How does a small helical protein grip a surface where greasy and aromatic side chains lie among charged ones? It has to cover the hydrophobic parts without stranding a charge away from both water and a partner. That is the problem posed by this site on the molybdopterin synthase catalytic subunit from Luteolibacter. Every structure and binding outcome here comes from a predictive model rather than an experiment.

The target, possibly one domain of the full protein: MHIEIHFTFESIQRPAANFPNREIGTELEFQGIVRELENGRALQGLQYEAYEPMARQVLAKHFAELAQIHPCESVIFIHRLGWVPVGEASLYIRVLSAHRGEALSFLAESVNRLKLDVPIWKQVKEP

The starting design, an 82-residue minibinder: NLKEEFRALIRKYVHKIFDAFDEYEVELDDAMEFMRKARKIIDEAEEVLAKDDEEKIKKARKKAEKDFEKILEEIKEFAENQ

Backbone model:
Amino acid sequence: MHIEIHFTFESIQRPAANFPNREIGTELEFQGIVRELENGRALQGLQYEAYEPMARQVLAKHFAELAQIHPCESVIFIHRLGWVPVGEASLYIRVLSAHRGEALSFLAESVNRLKLDVPIWKQVKEP
Amino acid sequence: NLKEEFRALIRKYVHKIFDAFDEYEVELDDAMEFMRKARKIIDEAEEVLAKDDEEKIKKARKKAEKDFEKILEEIKEFAENQ
């Protein structure tokens, strides 16, 4: 499985559609978009922080393990750090696979594992 | 302000935890277990920080500090039993 893990302080750019072979039957893209919270007060964005060396190692371990359970051809993981305004993506994941079932399972488990022990966290920052 | 002080405390303890992982040469799988505990503290803190209740923020900050110190003690004890 091809694994790419990227952190950026800039707006997330969608990767080019560059499929490795003709066996790809599924391109699954997921974005985590910063939402405005309903509490009588407008949220303007979120501040994301990470411990990048460990975050990269933990993510790579999770993707390698998930690839053995849900075989996929590639994953591209991009997380934006720093200030992320409402309406902009903080997270982008692309999964390529032969069949849709494997990509759907891989993505769902990836998001679950991301929230469990990956040292990426957000803080509400007031305008 | 109180929120910024709480956020600064969180960053301080997260860095102390990572320093402890390096100092005691904690293996990745064990570090992930300690990180699960730290993430729970961070997530609970962020729920409180999303509100404007100064008394709850002060209480949560004290609790978070104690919980982070417990994680640091557990890392040290774990390393001493290796």

Binder helix 1 runs along target E49, Y51, W121 and Q123, while helix 2 crosses target M54, V58, K61 and D117. Below, mutations and unlabelled residues belong to the binder. Each variant is built on the incumbent, the best design so far, and compared with it.

Q: What happens with M32I and R36F, both in helix 2?

A: The variant ranks far lower, with no reliable pose. In the incumbent, M32 lies against target V58, K61 and D117, and R36 forms a salt bridge with that same aspartate. Phenylalanine cannot replace the charge, and branched isoleucine may fit poorly.

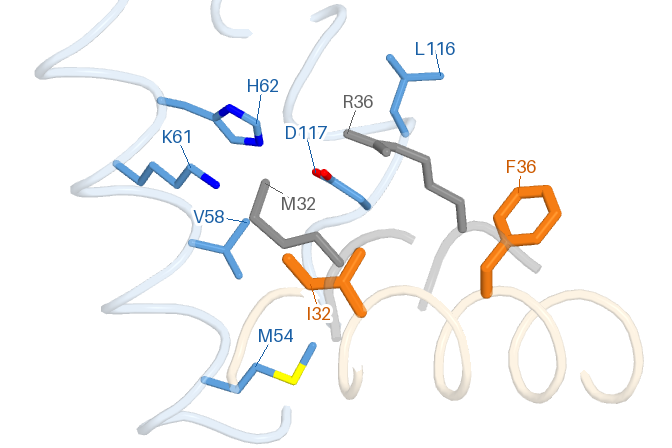
M32I and R36F near target V58, K61 and D117, with old side chains gray, new ones orange and target residues blue. The close-ups each come from a single predicted structure, whose polar contacts are dashed; some don't hold up in repeat predictions, and the text doesn't count them.

Q: How do R7M and F21M fare in helix 1?

A: They are predicted to be neutral. M7 trades a hydrogen bond to the backbone of target V124 for packing against target E49, W121 and Q123, while M21 still touches target M54. The pose shifts, and gains and losses may simply cancel.

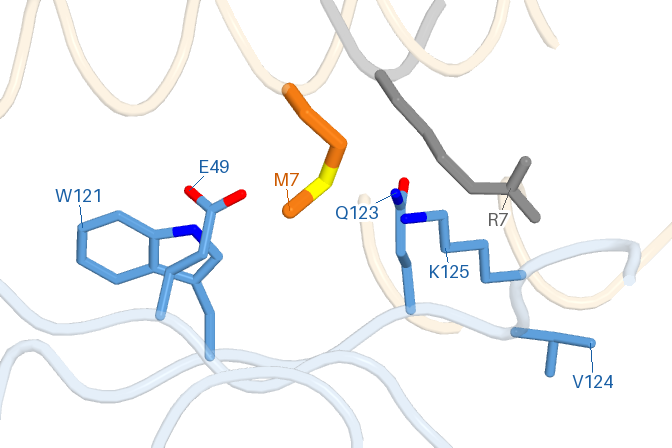
R7M beside target E49, W121, Q123 and V124.

Q: What about F21L with L28K?

A: The pair is predicted to destabilize the complex severely, and the model cannot place the binder with confidence. F21 normally covers target M54, and L28 rests against target Q57 and V58. A lysine at 28 would bring positive charge near target K61, a plausible liability.

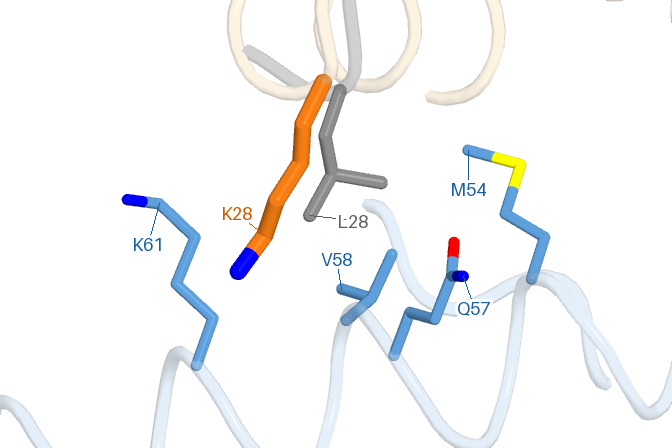
L28K, overlaid on the incumbent's pose, near target V58 and K61.

Q: And two tyrosines, F21Y and M32Y?

A: This variant ranks much lower and has no dependable pose. Both mutations bring hydroxyl groups toward the nonpolar patch around target M54 and V58, where burying them could be costly.

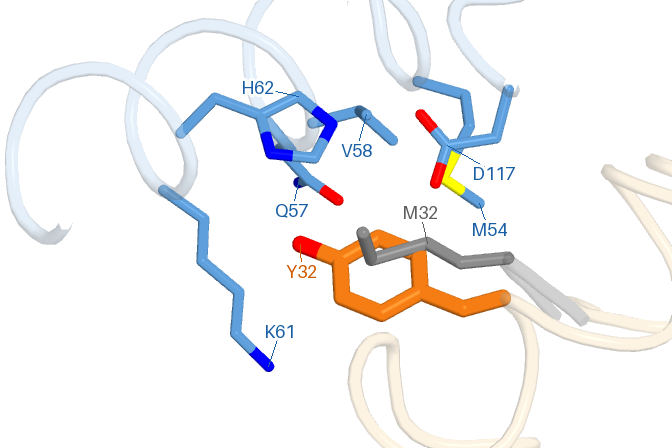
M32Y near target V58, K61 and D117.

Q: What comes of R36Q and E46K in helix 2?

A: The prediction is strongly deleterious, and the pose is uncertain. Glutamine cannot form R36's salt bridge to target D117. E46 only grazes target K122 and Q123, but reversing its charge could repel that lysine.

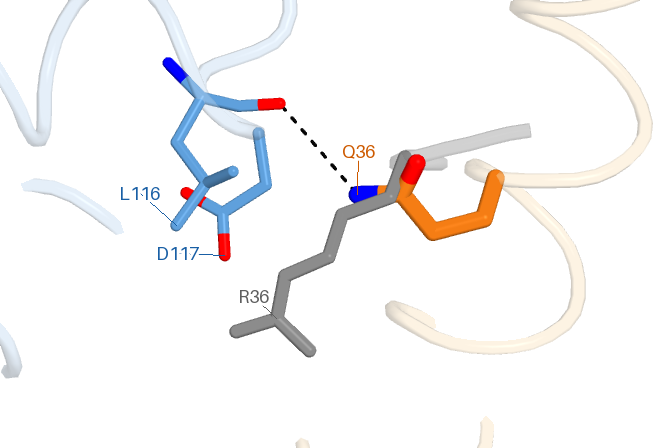
R36Q beside target L116 and D117.

Q: How does F18W do alongside M32L?

A: It ranks far lower. F18 nestles among target Y51, P119 and W121, whereas W18 loses target W121 and reaches target E49 and A50. L32 touches target M54 instead of K61. Both remain hydrophobic, so shape seems the likelier problem.

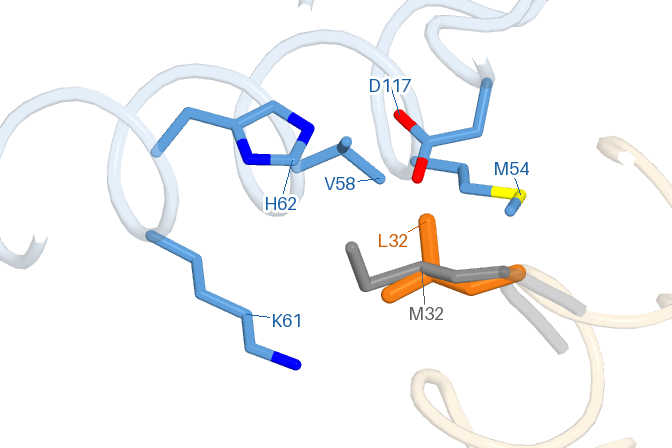
M32L among target M54, V58, K61 and D117.

Q: What if F18W is paired with M32Y?

A: A large destabilization of the complex is predicted. Y32 hydrogen-bonds to target D117, but W18 leaves target P119 and W121, and D29 loses its salt bridge to target K61. The larger rings may force a poorer fit.

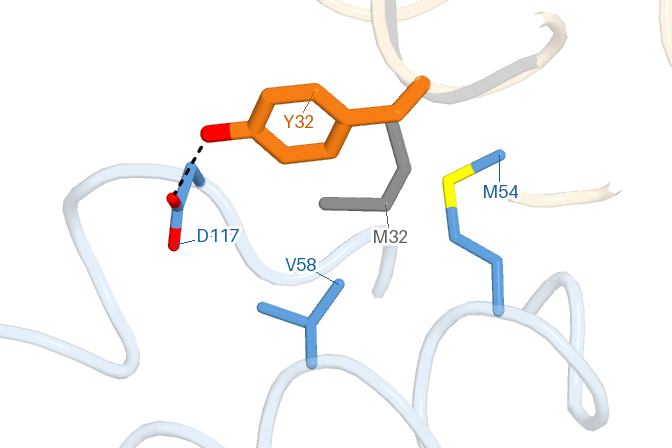
M32Y near target M54, V58 and D117, with the old binder overlaid on the new pose.

Q: Where do L28W and R36H land?

A: They rank far below the incumbent, without a trustworthy pose. Tryptophan may crowd target Q57 and V58, while histidine, short and mostly uncharged, is a poor substitute for arginine opposite target D117.

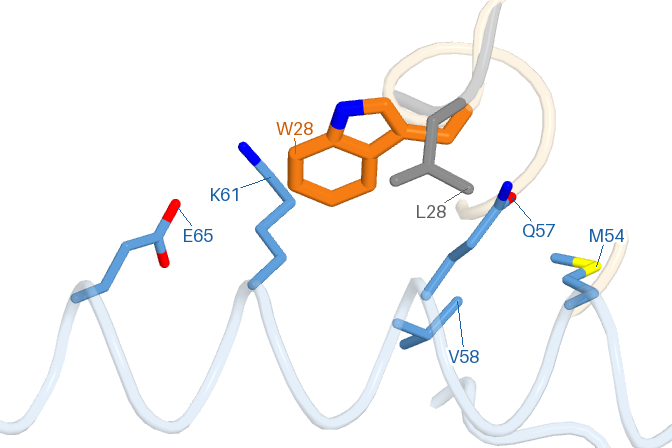
L28W, overlaid on the incumbent's pose, near target Q57, V58 and K61.

Q: What do F18M and D29N do?

A: The ranking is essentially unchanged. M18 keeps target Y51 and P119 and exchanges target W121 for M54. N29 replaces the salt bridge to target K61 with a hydrogen bond, so neither the ring nor the charge appears essential in this pairing.

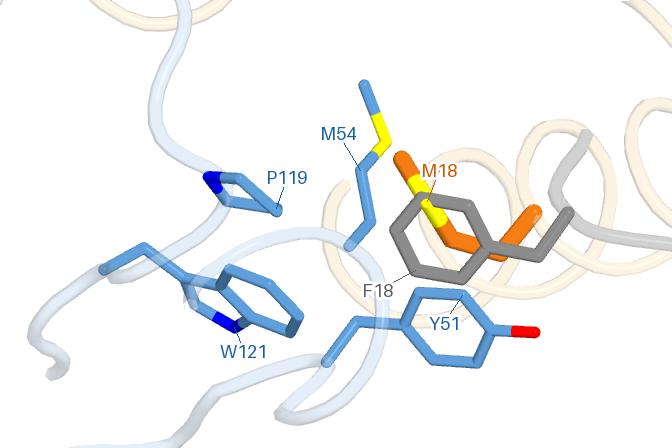
F18M among target Y51, M54, P119 and W121.

Q: How about F18Y with A31I?

A: These are predicted to be deleterious. Y18 keeps the phenylalanine's neighbors and adds a hydrogen bond to target W121. I31 touches target M54 as alanine does, but F21 loses that methionine, perhaps displaced by the extra bulk.

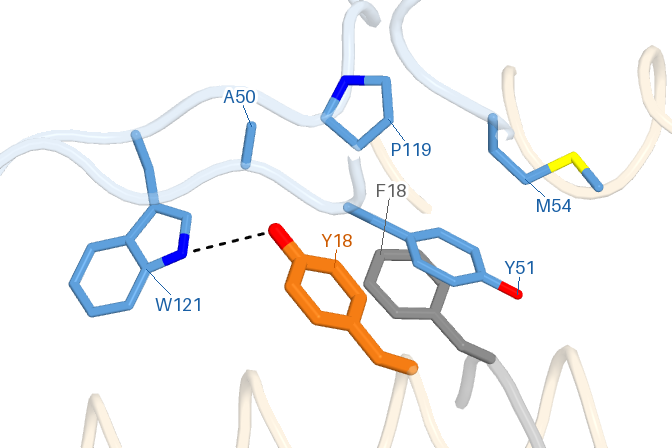
F18Y among target Y51, P119 and W121.

Q: What is the effect of I10S and D22I in helix 1?

A: The variant ranks lower. I10's light touch on target Q123 disappears with serine, and position 22 only brushes target Y51 before and after. The contacts do little to explain this result.

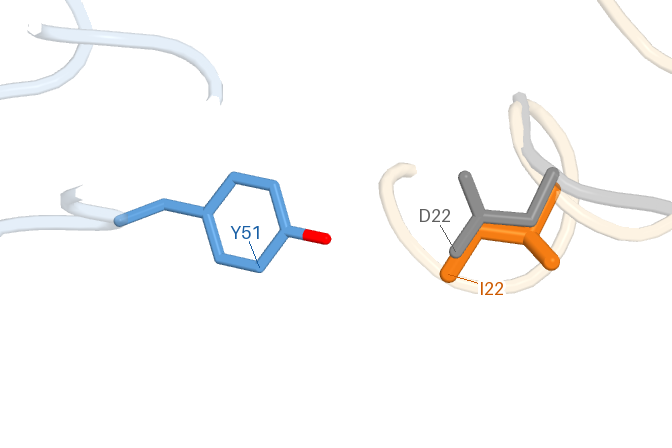
D22I beside target Y51.

Q: And A31P in helix 2, with D52E in a loop?

A: The pair is predicted to be highly deleterious, and no convincing pose emerges. A31 sits against target M54, and proline there probably distorts the helix. Glutamate keeps the charge that D52 offers target R41, but changes its reach.

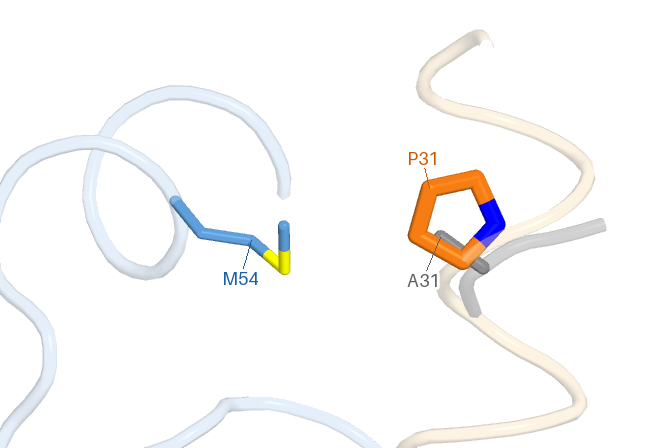
A31P beside target M54.

Q: What if D52E comes with L28Q?

A: This also ranks far lower, its binding mode unresolved. Glutamine puts a polar amide where leucine covers target V58. Because D52E appears in both variants, its share of the loss cannot be separated out.

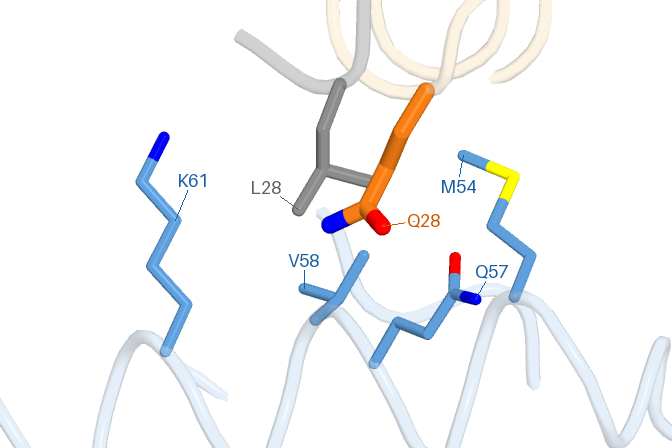
L28Q near target Q57, V58 and K61.

Q: What happens with D22E in helix 1 and F78L in helix 3?

A: They are predicted to stabilize the complex, and both carry forward into a new incumbent. The longer E22 settles against target Y51, while I10 and R11 gain contact with target W121. Position 78 has no lasting target contact either way, so any effect it has is presumably indirect.

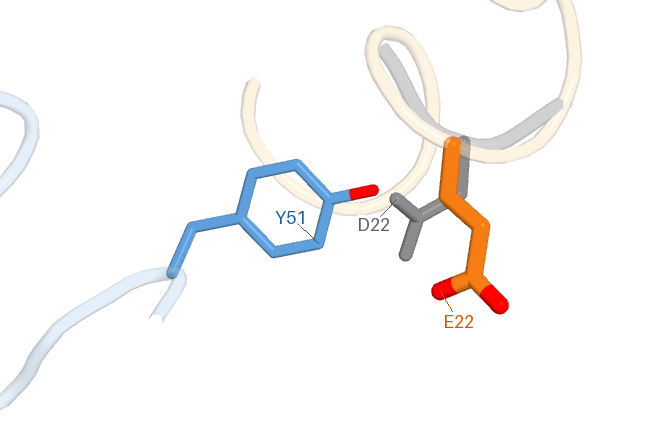
D22E beside target Y51, with the old binder overlaid on the new pose.

Q: How do E22G and M35W fare?

A: The variant ranks higher and becomes the incumbent, keeping F78L. W35 retains methionine's contacts with target D117 and P119, reaches target W121, and hydrogen-bonds to the backbone of target V118. Tryptophan suits such a spot, offering both a broad ring and an NH donor. G22 scarcely touches target Y51, which makes W35 the likelier contributor, though it is not tested alone.

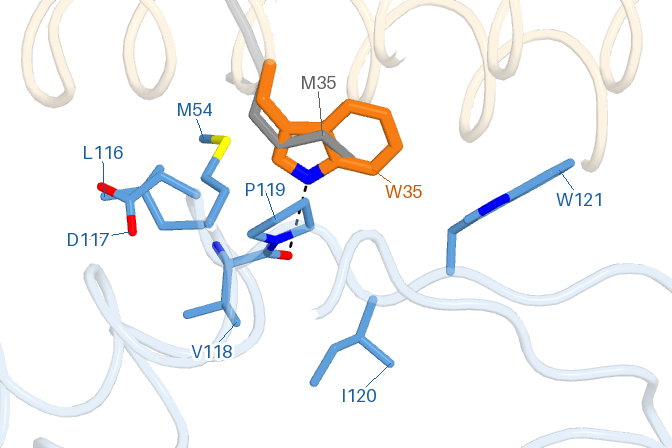
M35W among target D117, V118, P119 and W121.

Q: What about R7M now, together with R39E?

A: The predicted effect is neutral. M7 preserves a backbone hydrogen bond to target Q123. R39 hydrogen-bonds to the target backbone in the starting design, but only skims target K115, L116, I120 and W121 in this incumbent, which may be why a charge reversal is tolerated.

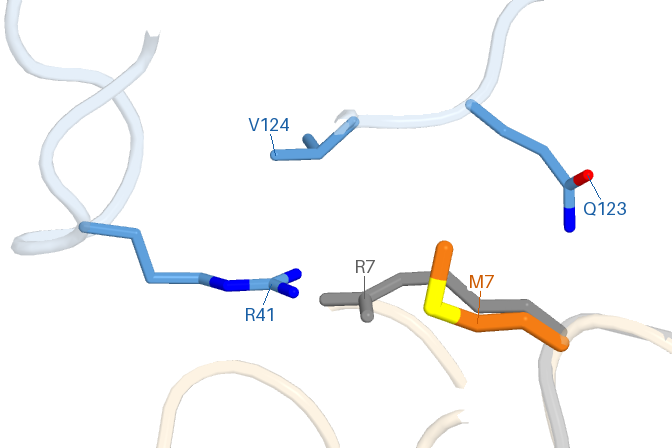
R7M near target Q123 and V124.

Q: Where do R7G and E46L leave the design?

A: It ranks lower. L46 gains packing against target K122 and V124, but G7 loses the hydrogen bond to target Q123, and I10 and R11 let go of target W121. Glycine may loosen this end of helix 1.

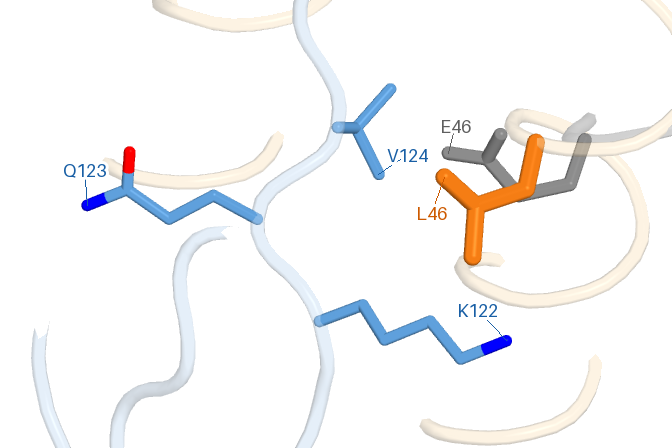
E46L beside target K122, Q123 and V124.

Q: What comes of L28M and M32F?

A: They are predicted to destabilize the complex greatly. M28 keeps leucine's contacts with target Q57 and V58, while F32 exchanges target K61 for M54. That suggests a misfit at 32, though so small a change in contacts does not explain so large a drop.

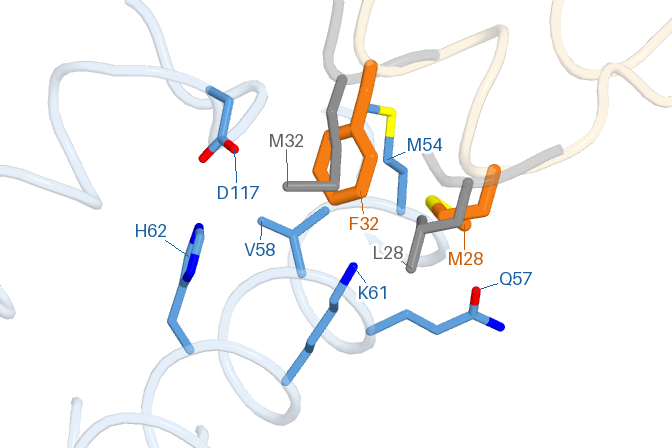
M32F and L28M near target Q57, V58, K61 and D117.

Q: What do F21D and D52M do?

A: The variant ranks far lower. In this incumbent F21 covers target Y51 and M54, and D52 pairs with target R41. Neither replacement keeps a steady contact, so a hydrophobic anchor and a salt bridge vanish together.

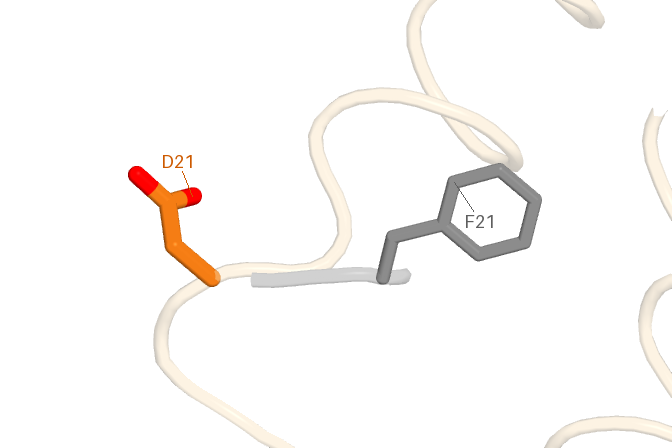
F21D, with the old binder overlaid on the new pose.

The best design overall carries D22G, M35W and F78L. It ranks far higher than the start, and its interface is predicted with confidence.

Its sequence: NLKEEFRALIRKYVHKIFDAFGEYEVELDDAMEFWRKARKIIDEAEEVLAKDDEEKIKKARKKAEKDFEKILEEIKELAENQ

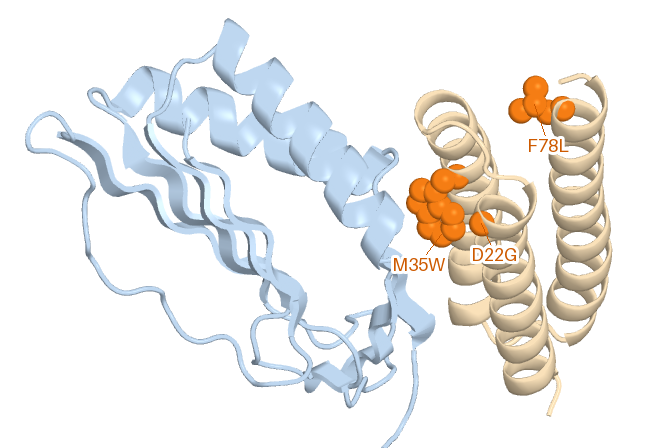
The final complex, with the target pale blue, the binder pale orange and side chains that differ from the start shown as orange spheres.

So what does this target want? The predictions favor a well-fitted hydrophobic center. I10, R11, V14, F18 and W35 gather around target W121, with W35 also hydrogen-bonding to the target backbone. F21, L28, A31 and M32 cover the patch around target M54 and V58. Phenylalanine suits 18 and 21, with methionine tolerated at either, and alanine suits 31. Leucine at 28 and methionine at 32 look especially worth keeping, since every variant that replaces either ranks far lower.

Around that center, the predictions favor matched charges: R36 opposite target D117, and D52 opposite target R41. Position 29 can meet target K61 with aspartate or asparagine, while 7 accepts methionine and 39 accepts glutamate in the contexts tried.

The predictions argue against tryptophan at 18, rings or branched side chains at 32, polar groups at 21 and 28, proline at 31, and giving up R36 or D52. Because every variant changes two positions, these preferences are inferred from patterns rather than isolated effects.